The starting design is an 89-residue helical minibinder set against ubiquitin like domain containing CTD phosphatase 1, or the portion of it given here.

Target: MALPIIVKWGGQEYSVTTLSEDDTVLDLKQFLKTLTGVLPERQKLLGLKVKGKPAENDVKLGALKLKPNTKIMMMGTREESLEDVLGPPPDNDDVVNDFDIEKFFLQH

Starting binder: SKEIREIIKLIKKLFKESGKKRELIRDVYLFLKNDFDPDDPQSVDQLEDLLDFYGISDEIFYEMVKLFKKNKVLMIDMFERLYKFFRSQ

Here is the predicted structure of the unmutated complex.
């Protein structure tokens, strides 16, 4: 796949021209790591679908049948960009489990 | 405050369907603030994918788009306040 894949992250666009149709979604994520510093496991690539769902890492880029001018979005944070004082949140964040949304918005 | 209550209901539905509430709020806030264009089909498709990563149903996705079109500024502001509150904890 010689067509550029345009990836938007952090208000900037990155043109990925170095990958072929035999490369995988994971290979794309590894390349995006070199450009953005975001680890592949922290990347969510928006706009890459297989069977109506986001493509898994082992899917070949050629199988995605991307069209010219397709832009995809990457969501993700570098490790140093995480809330530096937080640790990784647990699977179910205890603060959010006790959080009263109505109180938060309606009593201010 | 009818609009505020509608958005509160949306946020409650999001939290019921995803256990990663802090991460979800951050990603949705940043996407809605910086990138989302509800009149661009690619942008709408990207929001759907984002919510799919968190296991959010299509019904809630459509509701989110509808409410965003109705009151973009309020919705971004409410997600921003949640994001900043969760970050400060």
């Amino acid at each position: 796949m010689a067509l550029p894949i345009i990836v938007k992250w952090g208000g900037q666009e990155y043109s990925v021209t170095t990958l072929s149709e035999d490369d995988t979604v994971l290979d794309l994520k590894q390349f995006l790591k070199t450009l953005t510093g975001v680890l592949p496991e922290r990347q969510k690539l928006l706009g890459l679908k297989v069977k109506g769902k986001p493509a898994e890492n082992d899917v070949k880029l050629g199988a995605l049948k991307l069209k010219p001018n397709t832009k995809i979005m990457m969501m993700g944070t570098r490790e140093e960009s995480l809330e530096d004082v937080l640790g990784p949140p647990p699977d179910n964040d205890d603060v959010v489990n006790d959080f009263d949304i109505e109180k938060f918005f309606l009593q201010h | 405050s009818k609009e505020i209550r509608e958005i509160i209901k949306l946020i409650k539905k999001l939290f019921k369907e995803s256990g990663k509430k802090r991460e979800l709020i951050r990603d949705v806030y940043l996407f809605l603030k910086n990138d989302f264009d509800p009149d661009d089909p690619q942008s709408v498709d990207q929001l759907e994918d984002l919510l799919d990563f968190y296991g959010i149903s299509d019904e809630i996705f459509y509701e989110m788009v509808k409410l965003f079109k109705k009151n973009k500024v309020l919705m971004i502001d409410m997600f921003e306040r949640l994001y900043k509150f969760f970050r400060s904890q």

All structures and binding outcomes here are computed, not measured.

The binder covers two patches. Its F31, L50 and F53, on helices 2 and 3, gather around target L46 on a strand face that includes M73 and M75. Nearby, binder carboxylates pair with target K8, K44 and K49. Helices 1 and 5 hold a mostly helical stretch of the target bearing V96, F99, I101, F104 and F105. Each trial is compared with the parent, the best design so far.

## Trial 1: K20G

K20G leaves predicted affinity about the same. The lysine, in a binder loop, has no stable partner, and glycine only grazes target V96. Some packing against target V96, E102 and L106 slips elsewhere, at no evident cost. The parent keeps K20.

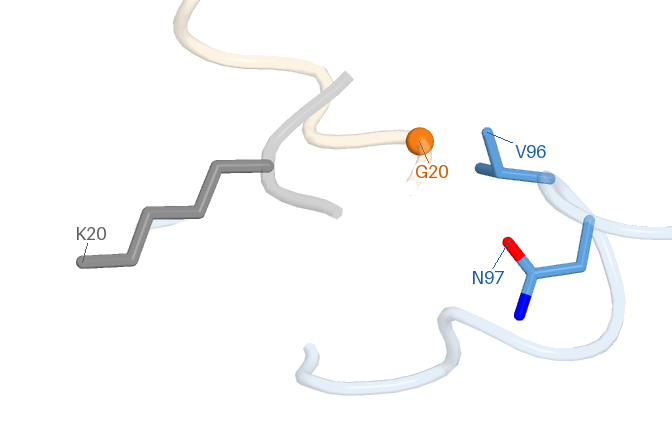
K20G near target V96 and N97, with the old binder overlaid on the new pose, the old side chain gray, the new residue orange and the target blue. In every panel, a dashed line is a polar contact in that particular model; the description keeps to bonds found in a majority of the models.

## Trial 2: I11L

The calculation is indifferent to I11L, and I11 stays. Both isomers rest against target I101 and F105 from helix 1, so the branching of this side chain seems to matter little.

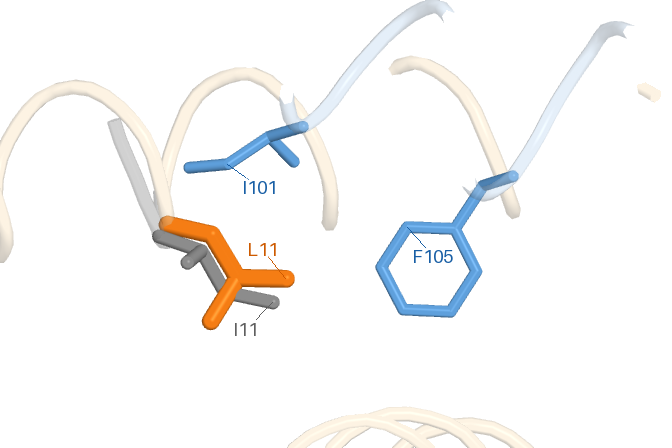
I11L beside target I101 and F105.

## Trial 3: Q42D/L50Y

Q42D/L50Y is strongly disfavored by the calculation and is dropped. In the parent's helix 3, Q42 skims target residues 69 to 71, while L50 sits on target L46 and M75. The variant cannot be placed reliably on the target. Tyrosine may be too bulky or polar for the leucine site, but its effect cannot be separated from that of Q42D.

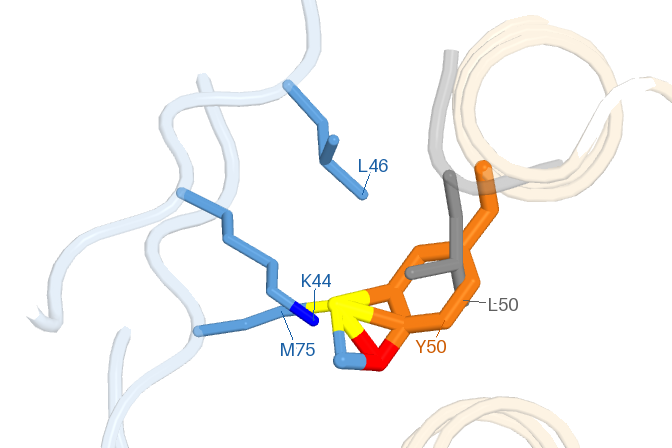
L50Y with target K44, L46 and M75.

## Trial 4: Y83L

With Y83L, the design is about as likely to bind, by the model. Neither side chain makes a lasting target contact from this helix 5 position, which probably explains the tolerance. The parent stands.

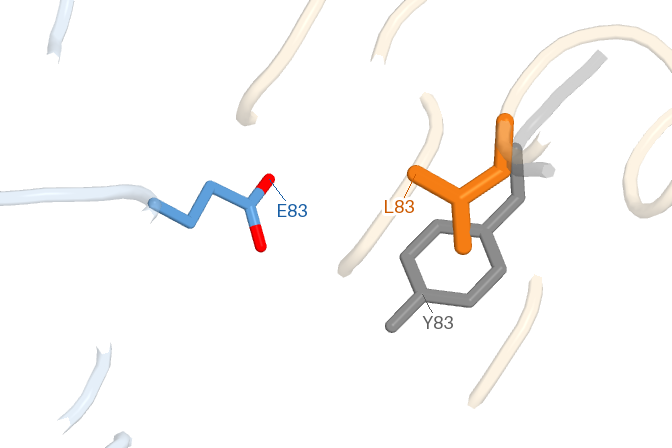
Binder substitution Y83L with target E83.

## Trial 5: I4R/Q46M

Predicted affinity is higher with I4R/Q46M, and this design becomes the parent. On helix 1, I4 only brushes target F105 and L106, whereas arginine lies against F105 and hydrogen bonds to its backbone. On helix 3, methionine gives up glutamine's hydrogen bond to the target K71 backbone, keeps contact with target L46, and reaches I72 and M73.

A flexible nonpolar chain plausibly suits that hydrophobic strand face, and arginine offers both reach and a hydrogen bond donor. Either substitution, or both, could account for the gain.

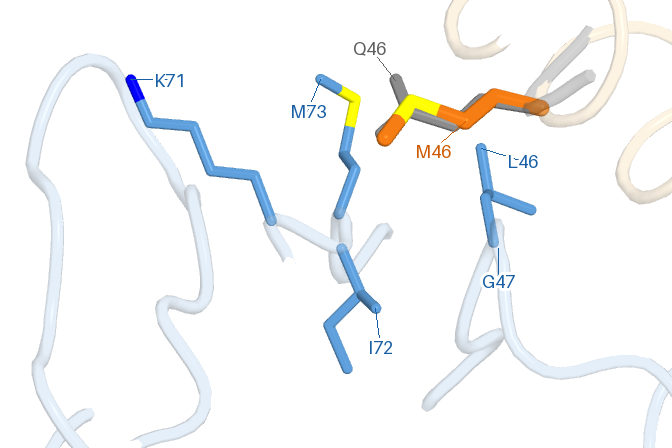
Q46M among target L46, G47, K71, I72 and M73.

## Trial 6: L50E/Y54H

L50E/Y54H is computed to be very unfavorable, so neither substitution is kept. Glutamate still touches target L46 and forms a salt bridge with K44, but lacks leucine's contact with M75. Histidine hardly reaches target K44, where tyrosine was packed, and binder D27 also loses M75. The new ion pair probably cannot repay the cost of putting a charge on a hydrophobic patch, though Y54H may contribute too.

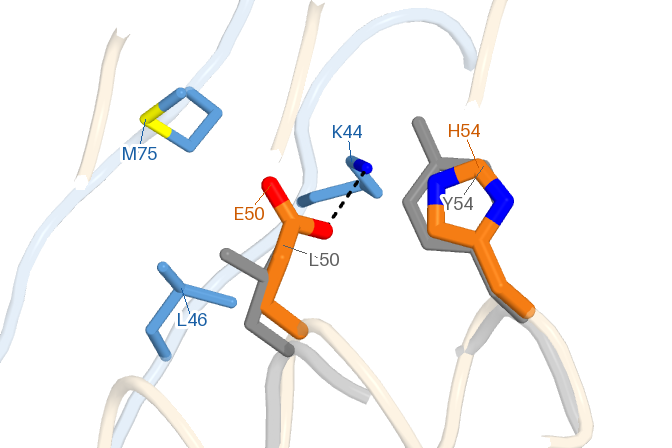
L50E/Y54H with target K44, L46 and M75.

## Trial 7: F53I

F53I is computed to be roughly neutral. The smaller side chain on helix 3 keeps target K44 and P54 but no longer extends to L46. That contact appears dispensable, perhaps because binder F31, M46 and L50 also cover it. The parent retains F53.

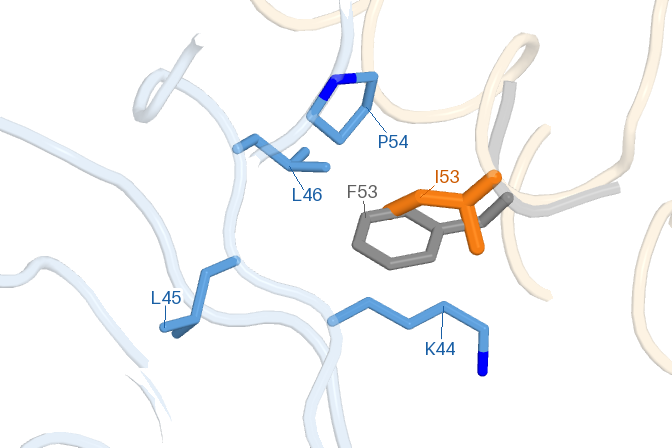
F53I beside target K44, L45, L46 and P54.

## Trial 8: D45N/R87N

D45N/R87N makes the design less likely to bind, by the model, and is set aside. Binder D45 lies against target K49 and makes a backbone hydrogen bond with it, and asparagine also packs and hydrogen bonds there. Binder position 87 has no persistent partner before or after. These similar contacts do not explain the decline or show which substitution causes it.

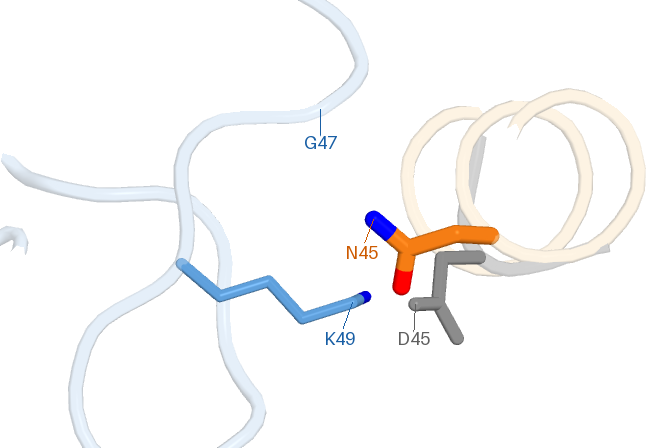
D45N near target G47 and K49.

## Trial 9: R4L

Predicted affinity holds about level with R4L, and R4 remains. Leucine loses arginine's packing and backbone hydrogen bond at target F105, but both it and binder I8 now meet target L106. The new nonpolar contacts may offset the loss, and the hydrogen bond does not look essential.

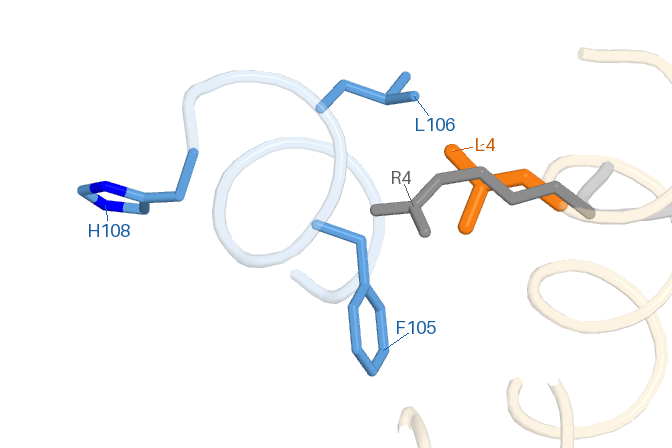
R4L with target F105, L106 and H108.

## Trial 10: D27V/R87V

The calculation heavily disfavors D27V/R87V, leaving the parent in place. D27, on helix 2, forms a salt bridge with target K44 and touches M75, and valine does neither. The neighboring interface also shifts: binder F31 loses target L46, and binder D35 and D49 lose packing on target M73 and K49, although binder F53 picks up M75.

Binder position 87 is unengaged in both designs. Loss of the aspartate is therefore the likelier cause, though it is not tested alone.

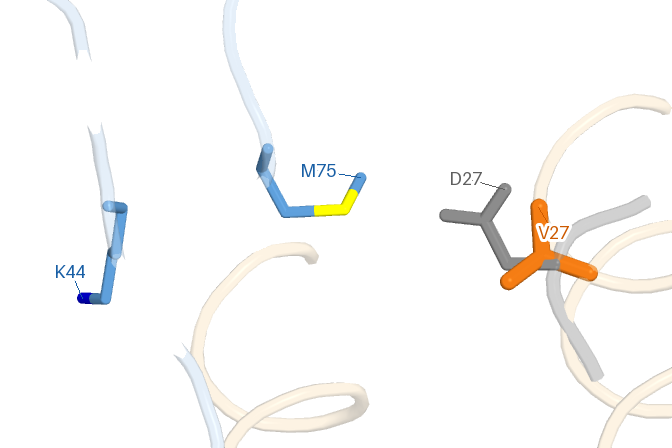
D27V with target K44 and M75.

## Trial 11: L50Q

Predicted affinity is far lower with L50Q, which is discarded. Leucine's fit against target L46 and M75 gives way to a complex too uncertain to interpret. This single substitution shows that binder position 50 is sensitive in its own right. Glutamine is close to leucine in size, so the likely difficulty is a polar amide facing nonpolar side chains that cannot satisfy its hydrogen bonds.

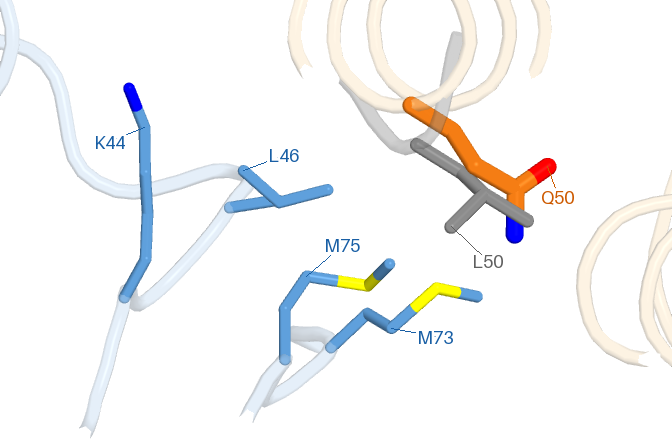
L50Q with target K44, L46, M73 and M75.

## Trial 12: F53I/R87K

F53I/R87K is neither favored nor disfavored by the calculation. Isoleucine again holds target K44 and P54 while releasing L46. Lysine at binder position 87 finds a salt bridge to target E83 that arginine lacks. Exposed ion pairs often add little because water competes for both charges, which may be the case here. Neither substitution is carried forward.

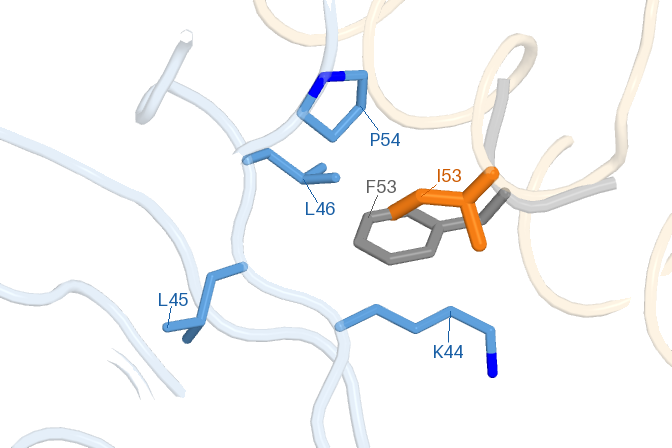
F53I with target K44, L45, L46 and P54.

## Trial 13: D35W/R87K

D35W/R87K is computed to be unfavorable and is not adopted. Tryptophan on helix 2 spreads over target K8, G11 and M73, but forfeits aspartate's salt bridge to K8. Binder K87 finds no regular partner this time. Since R87K is tolerated in trial 12, D35W is the more probable cause, suggesting that added bulk does not replace this charge pair.

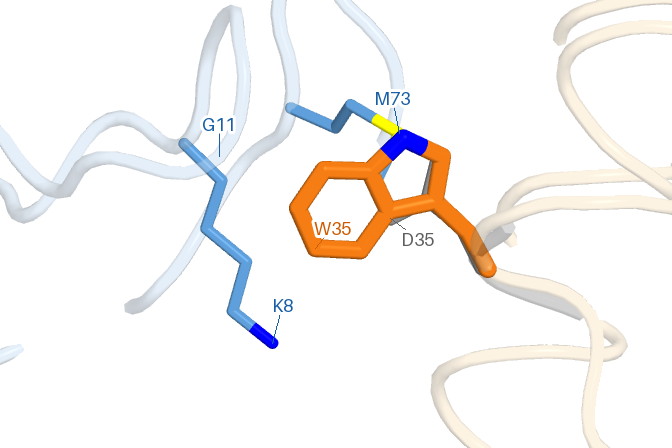
D35W against target K8, G11 and M73.

## Trial 14: F85Y

F85Y brings no appreciable change in predicted affinity. Either ring on helix 5 rests on target F99 and F104, and the added hydroxyl gains no evident partner. The shared aromatic ring seems to do the work, and the parent keeps F85.

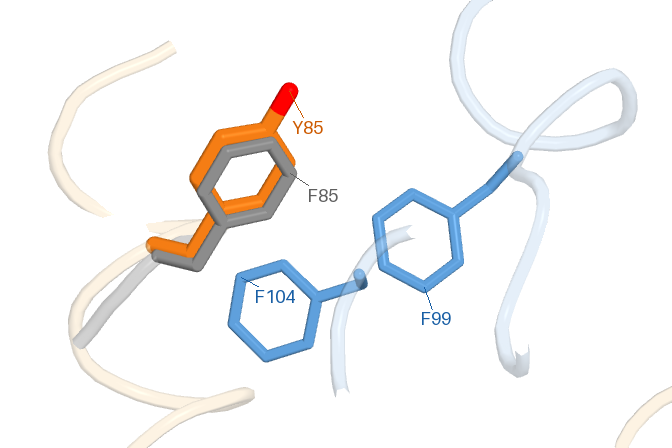
F85Y beside target F99 and F104.

## Trial 15: D45S

D45S is favored by the calculation and enters the parent. Aspartate's packing and backbone hydrogen bond with target K49 are replaced by a hydrogen bond from serine. A negative charge is apparently unnecessary here, perhaps because binder E48 and D49 already pair with that lysine.

Asparagine also hydrogen bonds to K49 in trial 8, so that bond alone does not explain the gain. Serine's small size may help, but the accompanying R87N clouds the comparison.

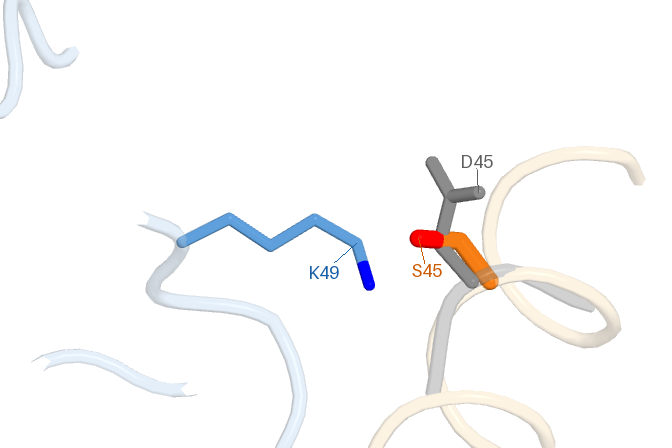
D45S next to target K49.

## Trial 16: L50R

With L50R, the design is much less likely to bind, by the model, and L50 stays. No dependable arrangement of the complex emerges. Arginine is long and charged, presumably a poor match for target L46 and M75, where leucine sits. This agrees with the results for designs carrying tyrosine, glutamate or glutamine there.

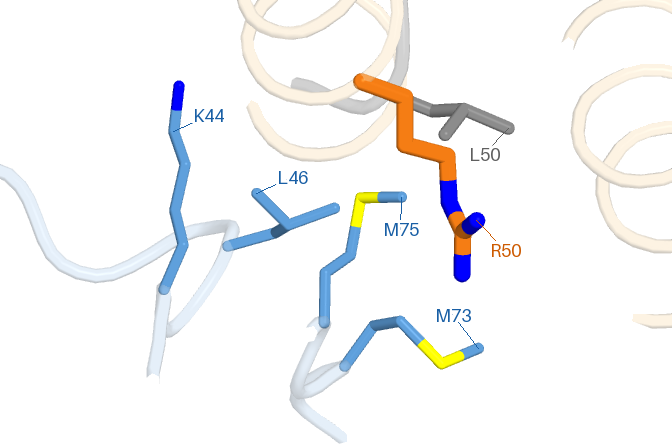
L50R with target K44, L46, M73 and M75.

## The final design

The best design is that of trial 15. It carries I4R/Q46M/D45S, its modelled interface is confident, and its predicted affinity is much higher than at the start.

Final binder: SKERREIIKLIKKLFKESGKKRELIRDVYLFLKNDFDPDDPQSVSMLEDLLDFYGISDEIFYEMVKLFKKNKVLMIDMFERLYKFFRSQ

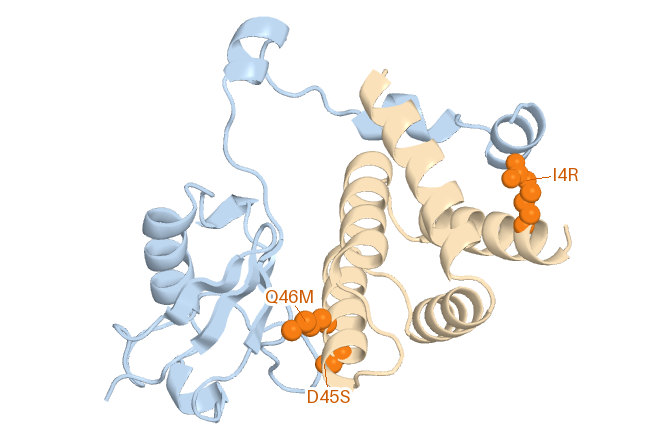
The final complex, with the target pale blue, the binder pale orange and the side chains of I4R, D45S and Q46M as orange spheres.

## What this target wants

On the strand face, the predictions favor a nonpolar center over target L46, I72, M73 and M75, supplied by binder F31, M46 and L50. Leucine at 50 is the clearest preference: every design with a more polar or charged replacement fares far worse, although other aliphatic residues are untested. M46 is favored jointly with R4, and binder position 53 accepts phenylalanine or isoleucine.

Around that center, the predictions favor carboxylates facing the target's lysines: binder D27 for K44, D35 for K8, and E48 and D49 for K49. Binder position 45 is an exception, where a small, neutral serine is preferred to aspartate.

On the helical patch, target F99, I101, F104 and F105 are met by binder I8, I11, F15, M78, L82, F85 and F86. The conservative hydrophobic swaps at 11 and 85 are tolerated, and position 4 takes arginine or leucine. Substitutions at peripheral binder positions 20, 83 and 87 offer no computed gain. Above all, the predictions favor keeping polarity out of position 50 and, on the evidence of paired substitutions, avoiding hydrophobic replacements for D27 and D35.